Designing a minibinder against a DUF6916 protein

The target is a DUF6916 domain-containing protein from Xanthomonadales, possibly just one domain of it. Its site combines largely hydrophobic strands with neighbouring loops and a helix.

Target sequence: MNIAIHEISADTFANLGDGTIDIARADGSRLSLRLHGVSPLGAHGPRPVPPFSAILIAPDGTQLAQGVYALEHPTLGQLELFLVPIAPKDGQPAYEIVFN

Starting binder, a helical chain of 79 residues: MDPEDLLSEDQRRKLKGAFEAIKRIRNSGNEFLINQVIDAMVRALSSIEDDEIVEEIVKRNGLTEKELEKFWRFWRAER

Modelled complex:
């Protein structure tokens, strides 16, 4: 099942089952990230859906460079999204995806 | 001085990553992803107060005319 990217909202992310989202790495390995939370980013952006950011946390020792990653979830399907490393959350590596 | 010296190591790394990413995806047709990457450039440069310094950094990193127009549109929206 693939949701159109223009339809993805903060509520979409709030309803991602147990909040686990997988990415495929260049070496063929997979990494499971967990949704930490979502935050609104103001009233309007380029999409008709209000902009928001999603914060994902990764297993200890994870070091992902900022970049484009293929994210997979049964609800989302496969999406190419730009992940930005941010300060750790609760001592865990953390990444932000901005849905502007 | 080099205008990028006004950025922290973390900011320079993020900026470099965004400029590399846009080159790989600019012909993908994925406008949402393109907007994410340009927004990341704006955020990485957001601590710089002088728009002329920002322009100097951005101009030398190989953005197309359309990408520059979008960058400045997003930049002005953040101000």
């Amino acid at each position: 099942m693939n949701i159109a990217i223009h339809e993805i909202s903060a509520d979409t992310f709030a309803n991602l089952g147990d909040g686990t989202i997988d990415i495929a790495r260049a070496d063929g390995s997979r990494l499971s990230l967990r949704l930490h939370g979502v935050s609104p980013l103001g009233a309007h952006g380029p999409r008709p859906v209000p902009p928001f950011s999603a914060i994902l946390i990764a297993p200890d020792g994870t070091q992902l460079a900022q970049g484009v990653y293929a994210l997979e979830h049964p609800t989302l399907g496969q999406l190419e999204l730009f992940l930005v490393p941010i300060a750790p959350k609760d001592g865990q590596p953390a990444y932000e995806i901005v849905f502007n | 001085m080099d205008p990028e010296d006004l950025l922290s190591e973390d900011q320079r790394r993020k900026l470099k990553g965004a400029f590399e990413a846009i080159k790989r995806i600019r012909n993908s047709g994925n406008e949402f992803l393109i907007n994410q990457v340009i927004d990341a450039m704006v955020r990485a440069l957001s601590s710089i107060e002088d728009d002329e310094i920002v322009e100097e950094i951005v101009k030398r990193n190989g953005l197309t005319e359309k990408e520059l127009e979008k960058f400045w549109r997003f930049w002005r929206a953040e101000r």

Every structure and outcome here is computed by prediction, and none is measured. Each mutant alters the binder and is compared with the current lead, initially the starting design.

Problem: Binder Lys14 touches target Gln66, Val84 and Pro85, while Leu33 touches target Val68, Glu80, Leu81 and Phe82. Is there any binding benefit from lysine 14 to arginine with leucine 33 to arginine?

Solution: None; the pair is a large predicted liability, and no reliable complex emerges. Burying charge at position 33 may be responsible, but neither mutation is tested alone.

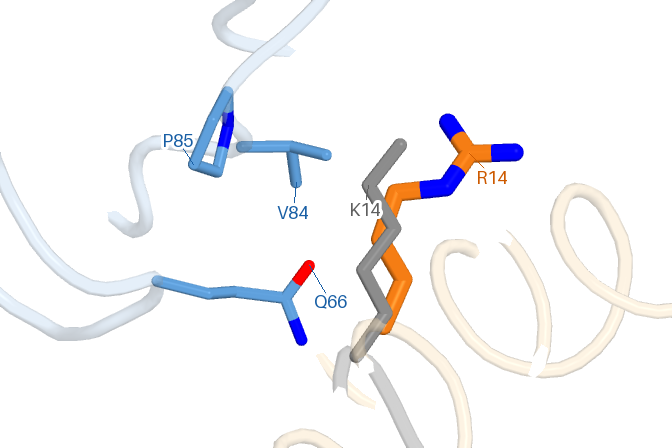
Lysine 14 to arginine near target Gln66, Val84 and Pro85, with the old side chain gray, the new one orange and target residues blue. Throughout, dashed lines are the polar contacts of just the one model drawn; the description keeps to bonds found in a majority of the models.

Problem: Binder Asp39 grazes target Val98 and Asn100, and Arg76 has no lasting contact. Estimate whether aspartate 39 to histidine with arginine 76 to tyrosine improves, impairs or maintains binding.

Solution: Predicted binding improves, and this becomes the current lead. His39 rests against Val98 and Asn100, binder Phe74 also reaches Asn100, and Tyr76 makes no stable contact. A ring plausibly suits valine better than a carboxylate does, though the mutations share the credit.

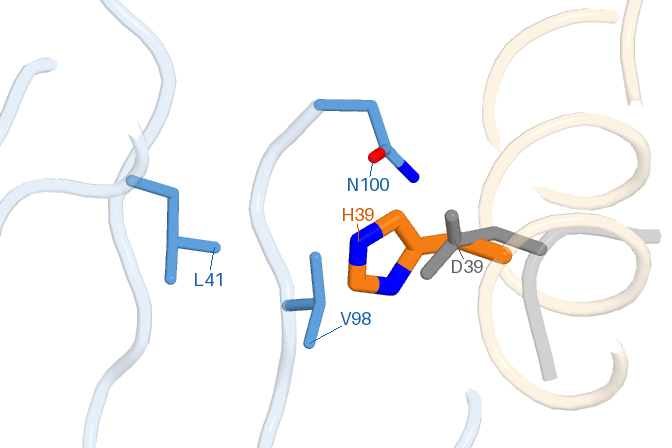
Aspartate 39 to histidine near target Leu41, Val98 and Asn100.

Problem: Binder Arg43 forms a salt bridge with target Glu96. Does arginine 43 to tyrosine leave binding unchanged?

Solution: No, predicted binding goes down. Tyr43 finds no lasting partner, and the lost charge pairing is the likely cost.

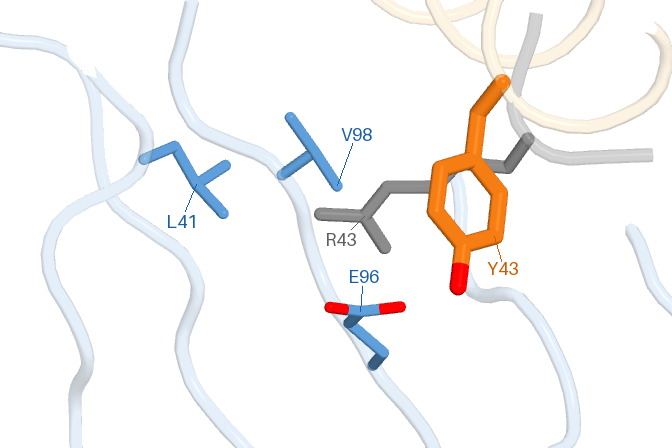
Arginine 43 to tyrosine near target Leu41, Glu96 and Val98.

Problem: Binder Val37 lies against target Phe82. True or false: with valine 37 to glutamine, the binder no longer binds as well as the current lead.

Solution: True, it is predicted to bind far less well. Gln37 still touches Phe82, but binder Asn35 loses its backbone hydrogen bond to target Asn100. A polar amide probably fits this hydrophobic spot poorly.

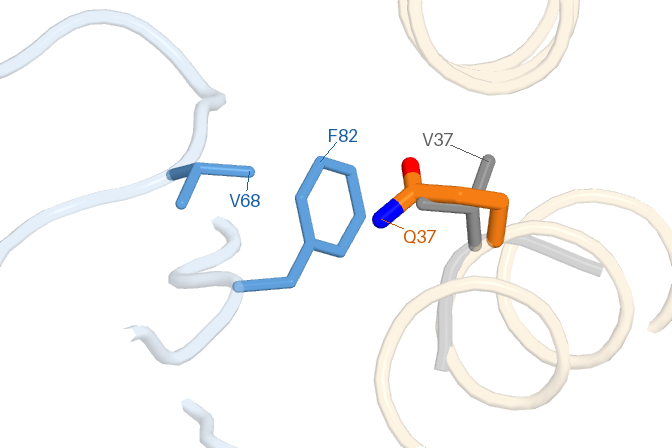
Valine 37 to glutamine near target Val68 and Phe82.

Problem: Binder Gly17 only brushes target Gln66. Is binding worse or better with glycine 17 to arginine?

Solution: Better, by prediction, and the current lead now includes it. Arg17 lies along target Ala65 and Gln66, apparently covering loop surface that glycine cannot reach.

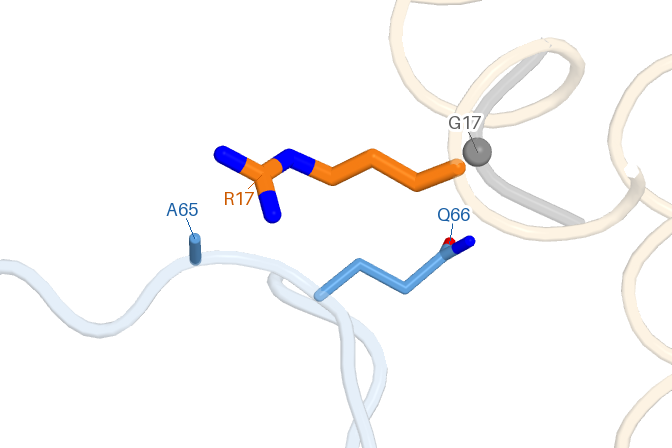
Glycine 17 to arginine near target Ala65 and Gln66.

Problem: Binder Phe32 nestles among target Ile5, Arg47, Leu81 and Phe99, while Phe74 touches target Pro46 and Asn100. Does binding benefit from phenylalanine 32 to asparagine with phenylalanine 74 to glutamate?

Solution: No, the pair is a predicted liability. Asn32 keeps only Ile5, and Glu74 hydrogen-bonds to Asn100 but leaves Pro46. The new bond seems unable to repay the lost aromatic packing.

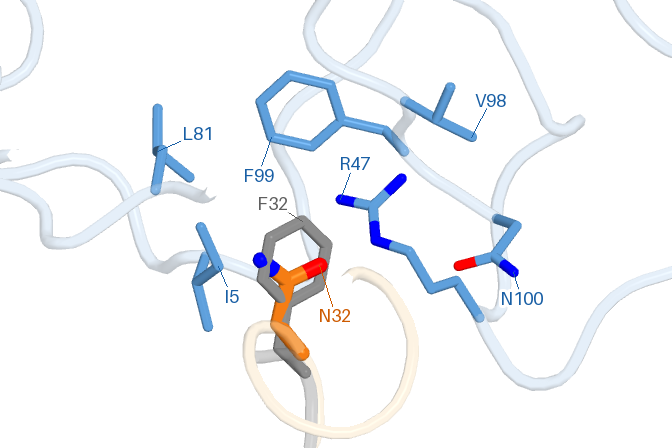
Phenylalanine 32 to asparagine near target Ile5, Arg47, Leu81 and Phe99.

Problem: Binder Arg17 covers target Ala65 and Gln66, and Ala18 skims target Gln66 and Phe82. Estimate the effect of arginine 17 to lysine with alanine 18 to methionine.

Solution: The pair likely impairs binding greatly. Met18 packs against target Gln66, Phe82 and Val84, but Lys17 loses Ala65, and binder Lys14 loses packing on Gln66 and Pro85. The added bulk may displace the first helix, although either mutation could be at fault.

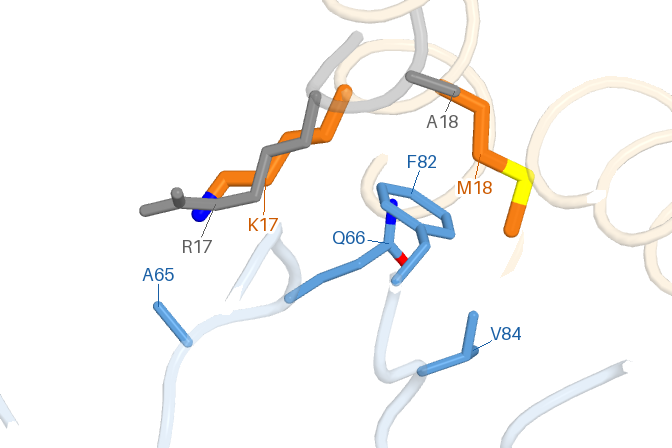
Alanine 18 to methionine and arginine 17 to lysine near target Ala65, Gln66, Phe82 and Val84.

Problem: Binder Lys14 hydrogen-bonds to the backbone of target Pro85 and touches Val84, while Leu33 meets target Val68, Leu81 and Phe82. Does lysine 14 to leucine with leucine 33 to isoleucine leave binding unchanged?

Solution: No, predicted binding falls steeply. Leu14 loses Val84 and cannot donate the side-chain hydrogen bond. Ile33 touches Val68 and target Glu80 but leaves Leu81 and Phe82. Both losses may contribute.

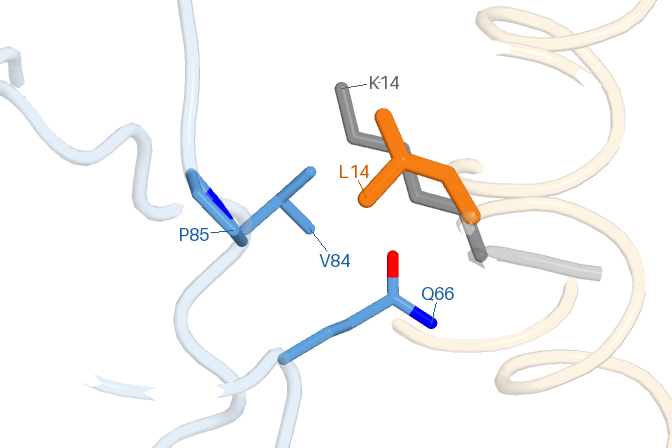
Lysine 14 to leucine near target Gln66, Val84 and Pro85.

Problem: Binder Gln36 hydrogen-bonds to the backbone of target Phe82 and Val98, and both it and Ala40 pack against Phe82. True or false: glutamine 36 to tyrosine with alanine 40 to phenylalanine weakens binding.

Solution: True, the prediction is far worse, with no trustworthy placement of the binder. These large rings probably crowd a closely fitting part of the interface.

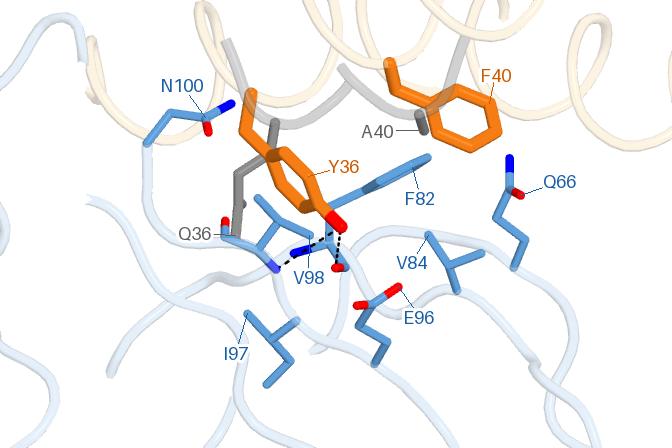
Glutamine 36 to tyrosine and alanine 40 to phenylalanine near target Phe82, Val84, Glu96 and Val98.

Problem: Binder Phe32 sits among target Ile5, Arg47, Leu81 and Phe99, and Arg43 pairs with target Glu96. Is binding worse or better with phenylalanine 32 to lysine and arginine 43 to tyrosine?

Solution: Much worse, as modelled. Lys32 touches only target His6, and the salt bridge disappears. Tyr43 alone costs less on an earlier lead, suggesting that a charge at position 32 adds harm.

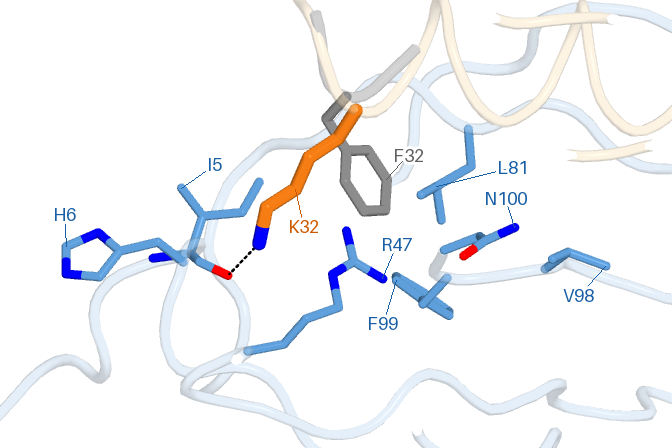
Phenylalanine 32 to lysine near target Ile5, His6, Arg47, Leu81 and Phe99.

Problem: Binder Lys14 packs along target Gln66, Val84 and Pro85, and His39 against target Val98 and Asn100. Is there any benefit from lysine 14 to glutamine with histidine 39 to aspartate?

Solution: None; a large loss is predicted. Gln14 keeps the hydrogen bonds but no longer packs on Val84 or Pro85, and Asp39 hardly reaches its neighbours. Hydrogen bonds apparently need the accompanying packing.

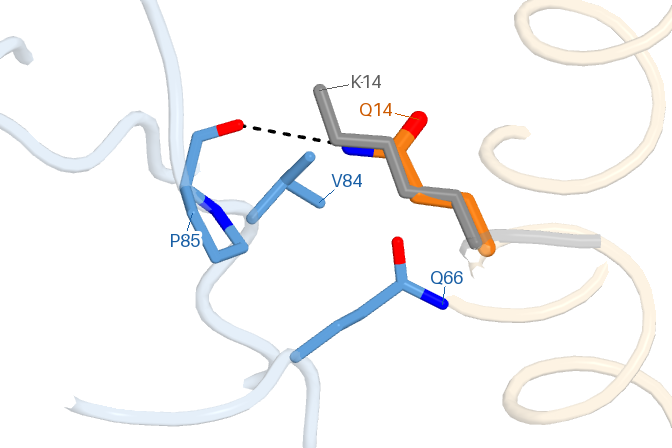
Lysine 14 to glutamine near target Gln66, Val84 and Pro85.

Problem: Binder Arg17 touches target Ala65 and Gln66, while Phe32 touches target Ile5, Arg47, Leu81 and Phe99. Estimate how arginine 17 to tryptophan with phenylalanine 32 to tyrosine affects binding.

Solution: It likely impairs binding severely. Trp17 keeps the same partners, whereas Tyr32 trades Leu81 and Phe99 for target His6. The hydroxyl may keep the ring out of the hydrophobic pocket, though tryptophan could also contribute.

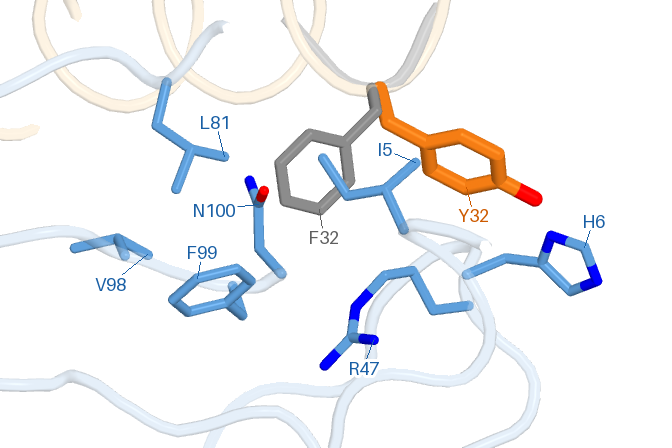
Phenylalanine 32 to tyrosine near target Ile5, His6, Arg47, Leu81 and Phe99.

Problem: Binder Lys14 both packs against and hydrogen-bonds to target Gln66 and Pro85, and touches Val84. Does lysine 14 to glycine leave binding unchanged?

Solution: No, computed binding drops. Only the backbone hydrogen bond to Gln66 survives, which suggests that the lysine side chain itself matters.

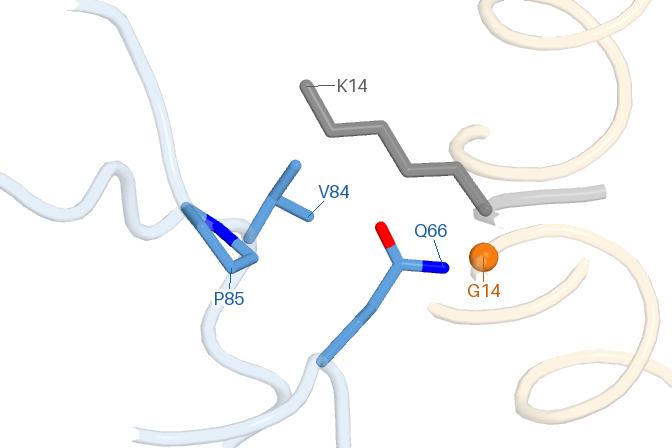
Lysine 14 to glycine near target Gln66, Val84 and Pro85.

Problem: Binder Val37 contacts target Phe82. True or false: with valine 37 to methionine, the binder falls behind the current lead.

Solution: False; it is predicted to bind about as well, and the lead keeps valine. Met37 still meets Phe82, although some contacts elsewhere slip. Since glutamine fares poorly here, nonpolar character seems more important than exact size.

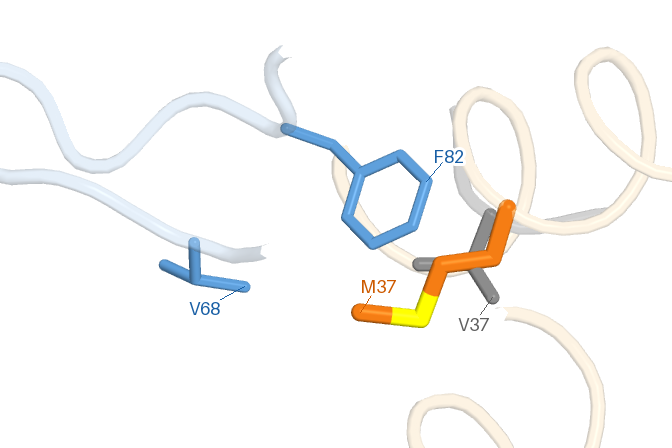
Valine 37 to methionine near target Val68 and Phe82.

Problem: Binder Leu33 rests on target Val68, Leu81 and Phe82. Is binding worse or better with leucine 33 to isoleucine alone?

Solution: Worse, in the prediction. Ile33 again touches Val68 and target Glu80 while losing Leu81 and Phe82, probably because it branches closer to the backbone. The drop is smaller than with Leu14 included, implying that Leu14 carries its own cost.

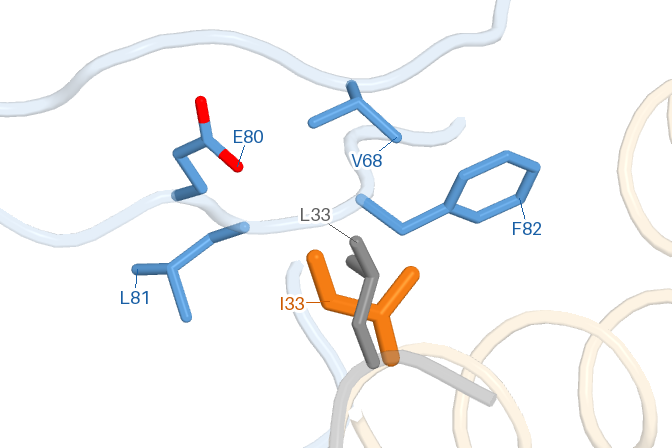
Leucine 33 to isoleucine near target Val68, Glu80, Leu81 and Phe82.

Problem: Binder Arg17 lies over target Ala65 and Gln66, with Ala18 just reaching target Gln66 and Phe82. Does binding gain from arginine 17 to tyrosine with alanine 18 to tyrosine?

Solution: No, the pair is a major predicted liability and yields no dependable complex. Crowding at position 18 would fit the methionine mutant too, but both mutants also replace Arg17.

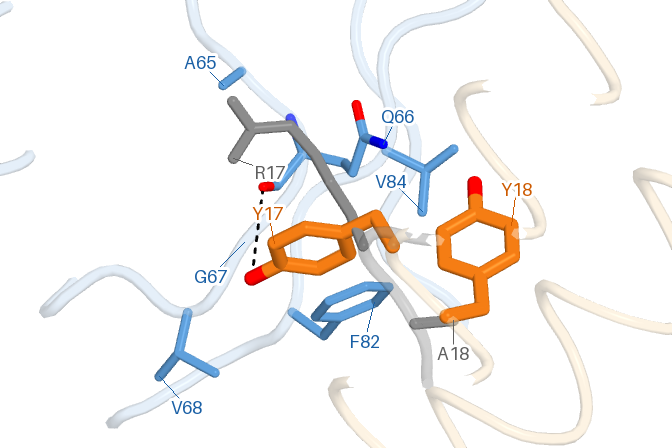
Arginine 17 and alanine 18, each to tyrosine, near target Ala65, Gln66, Val68, Phe82 and Val84.

Problem: Binder Gln36 bridges the backbone of target Phe82 and Val98 with hydrogen bonds. Estimate whether glutamine 36 to leucine improves, impairs or maintains binding.

Solution: It likely impairs binding greatly. Leu36 packs against target Leu81 and Phe82 but cannot make those bonds, presumably leaving buried backbone groups without partners.

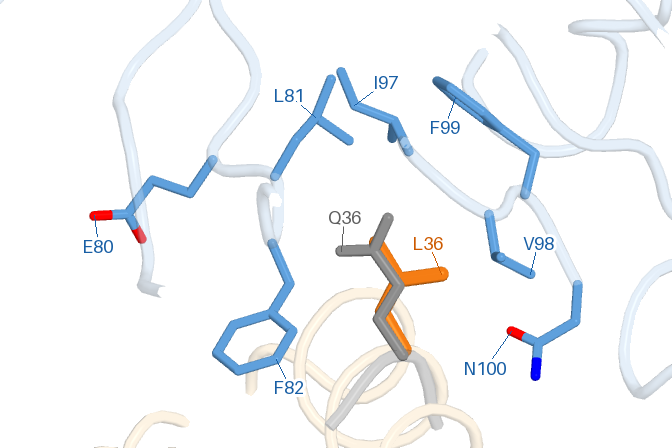
Glutamine 36 to leucine near target Leu81, Phe82 and Val98.

Problem: Binder Asn35 touches target Asn100 and makes a backbone hydrogen bond to it, while Lys70 has no persistent contact. Does asparagine 35 to phenylalanine with lysine 70 to arginine leave binding unchanged?

Solution: No, predicted binding goes up, and this becomes the current lead. Phe35 keeps the backbone bond and packs against target Pro46, which Arg70 grazes. An aromatic ring against proline is a plausible gain, though the mutations are not separated.

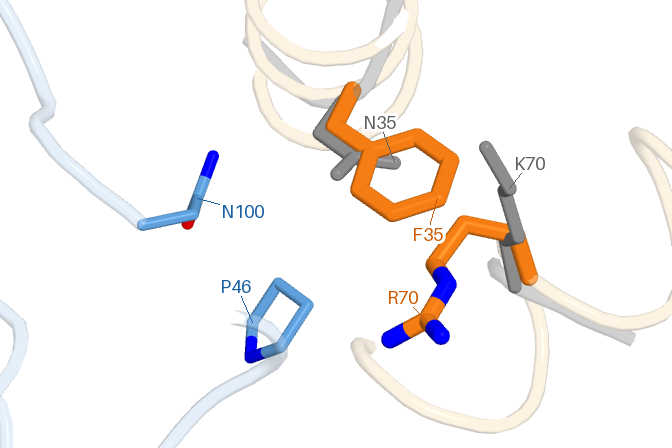
Asparagine 35 to phenylalanine and lysine 70 to arginine near target Pro46 and Asn100.

This last mutant is the best overall, predicted to bind far better than the start and with a confidently modelled interface. It carries Arg17, Phe35, His39, Arg70 and Tyr76.

Final sequence: MDPEDLLSEDQRRKLKRAFEAIKRIRNSGNEFLIFQVIHAMVRALSSIEDDEIVEEIVKRNGLTEKELERFWRFWYAER

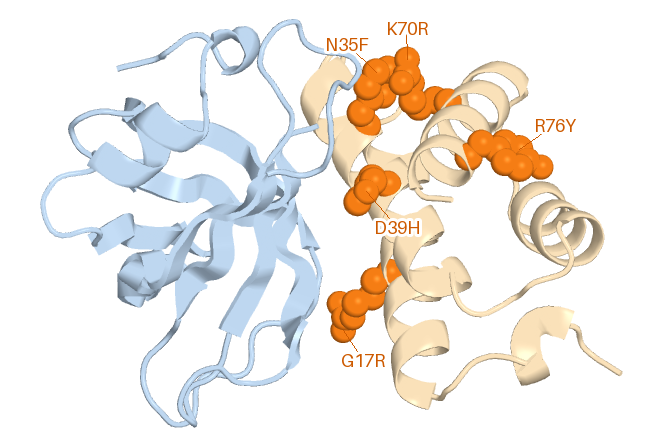
The whole final complex, with the target pale blue, the binder pale orange and side chains that differ from the start as orange spheres.

The predictions favor an interface centred on the binder's second helix. Phenylalanine at 32 fills the pocket by target Leu81 and Phe99, while leucine at 33, a nonpolar residue at 37 and a small alanine at 40 surround target Phe82. Among them, glutamine at 36 satisfies the target's backbone.

At the edges, the predictions favor binder Lys14 and Arg17 along the target's Gln66 loop, Arg43 opposite target Glu96, and rings at binder positions 35, 39 and 74 near target Pro46, Val98 and Asn100. They argue against polar groups at 32 or 37, isoleucine at 33, and giving up the hydrogen bonds of Gln36 or the salt bridge. Bulk at 18 and 40 also looks unfavorable, though that evidence comes only from paired mutations.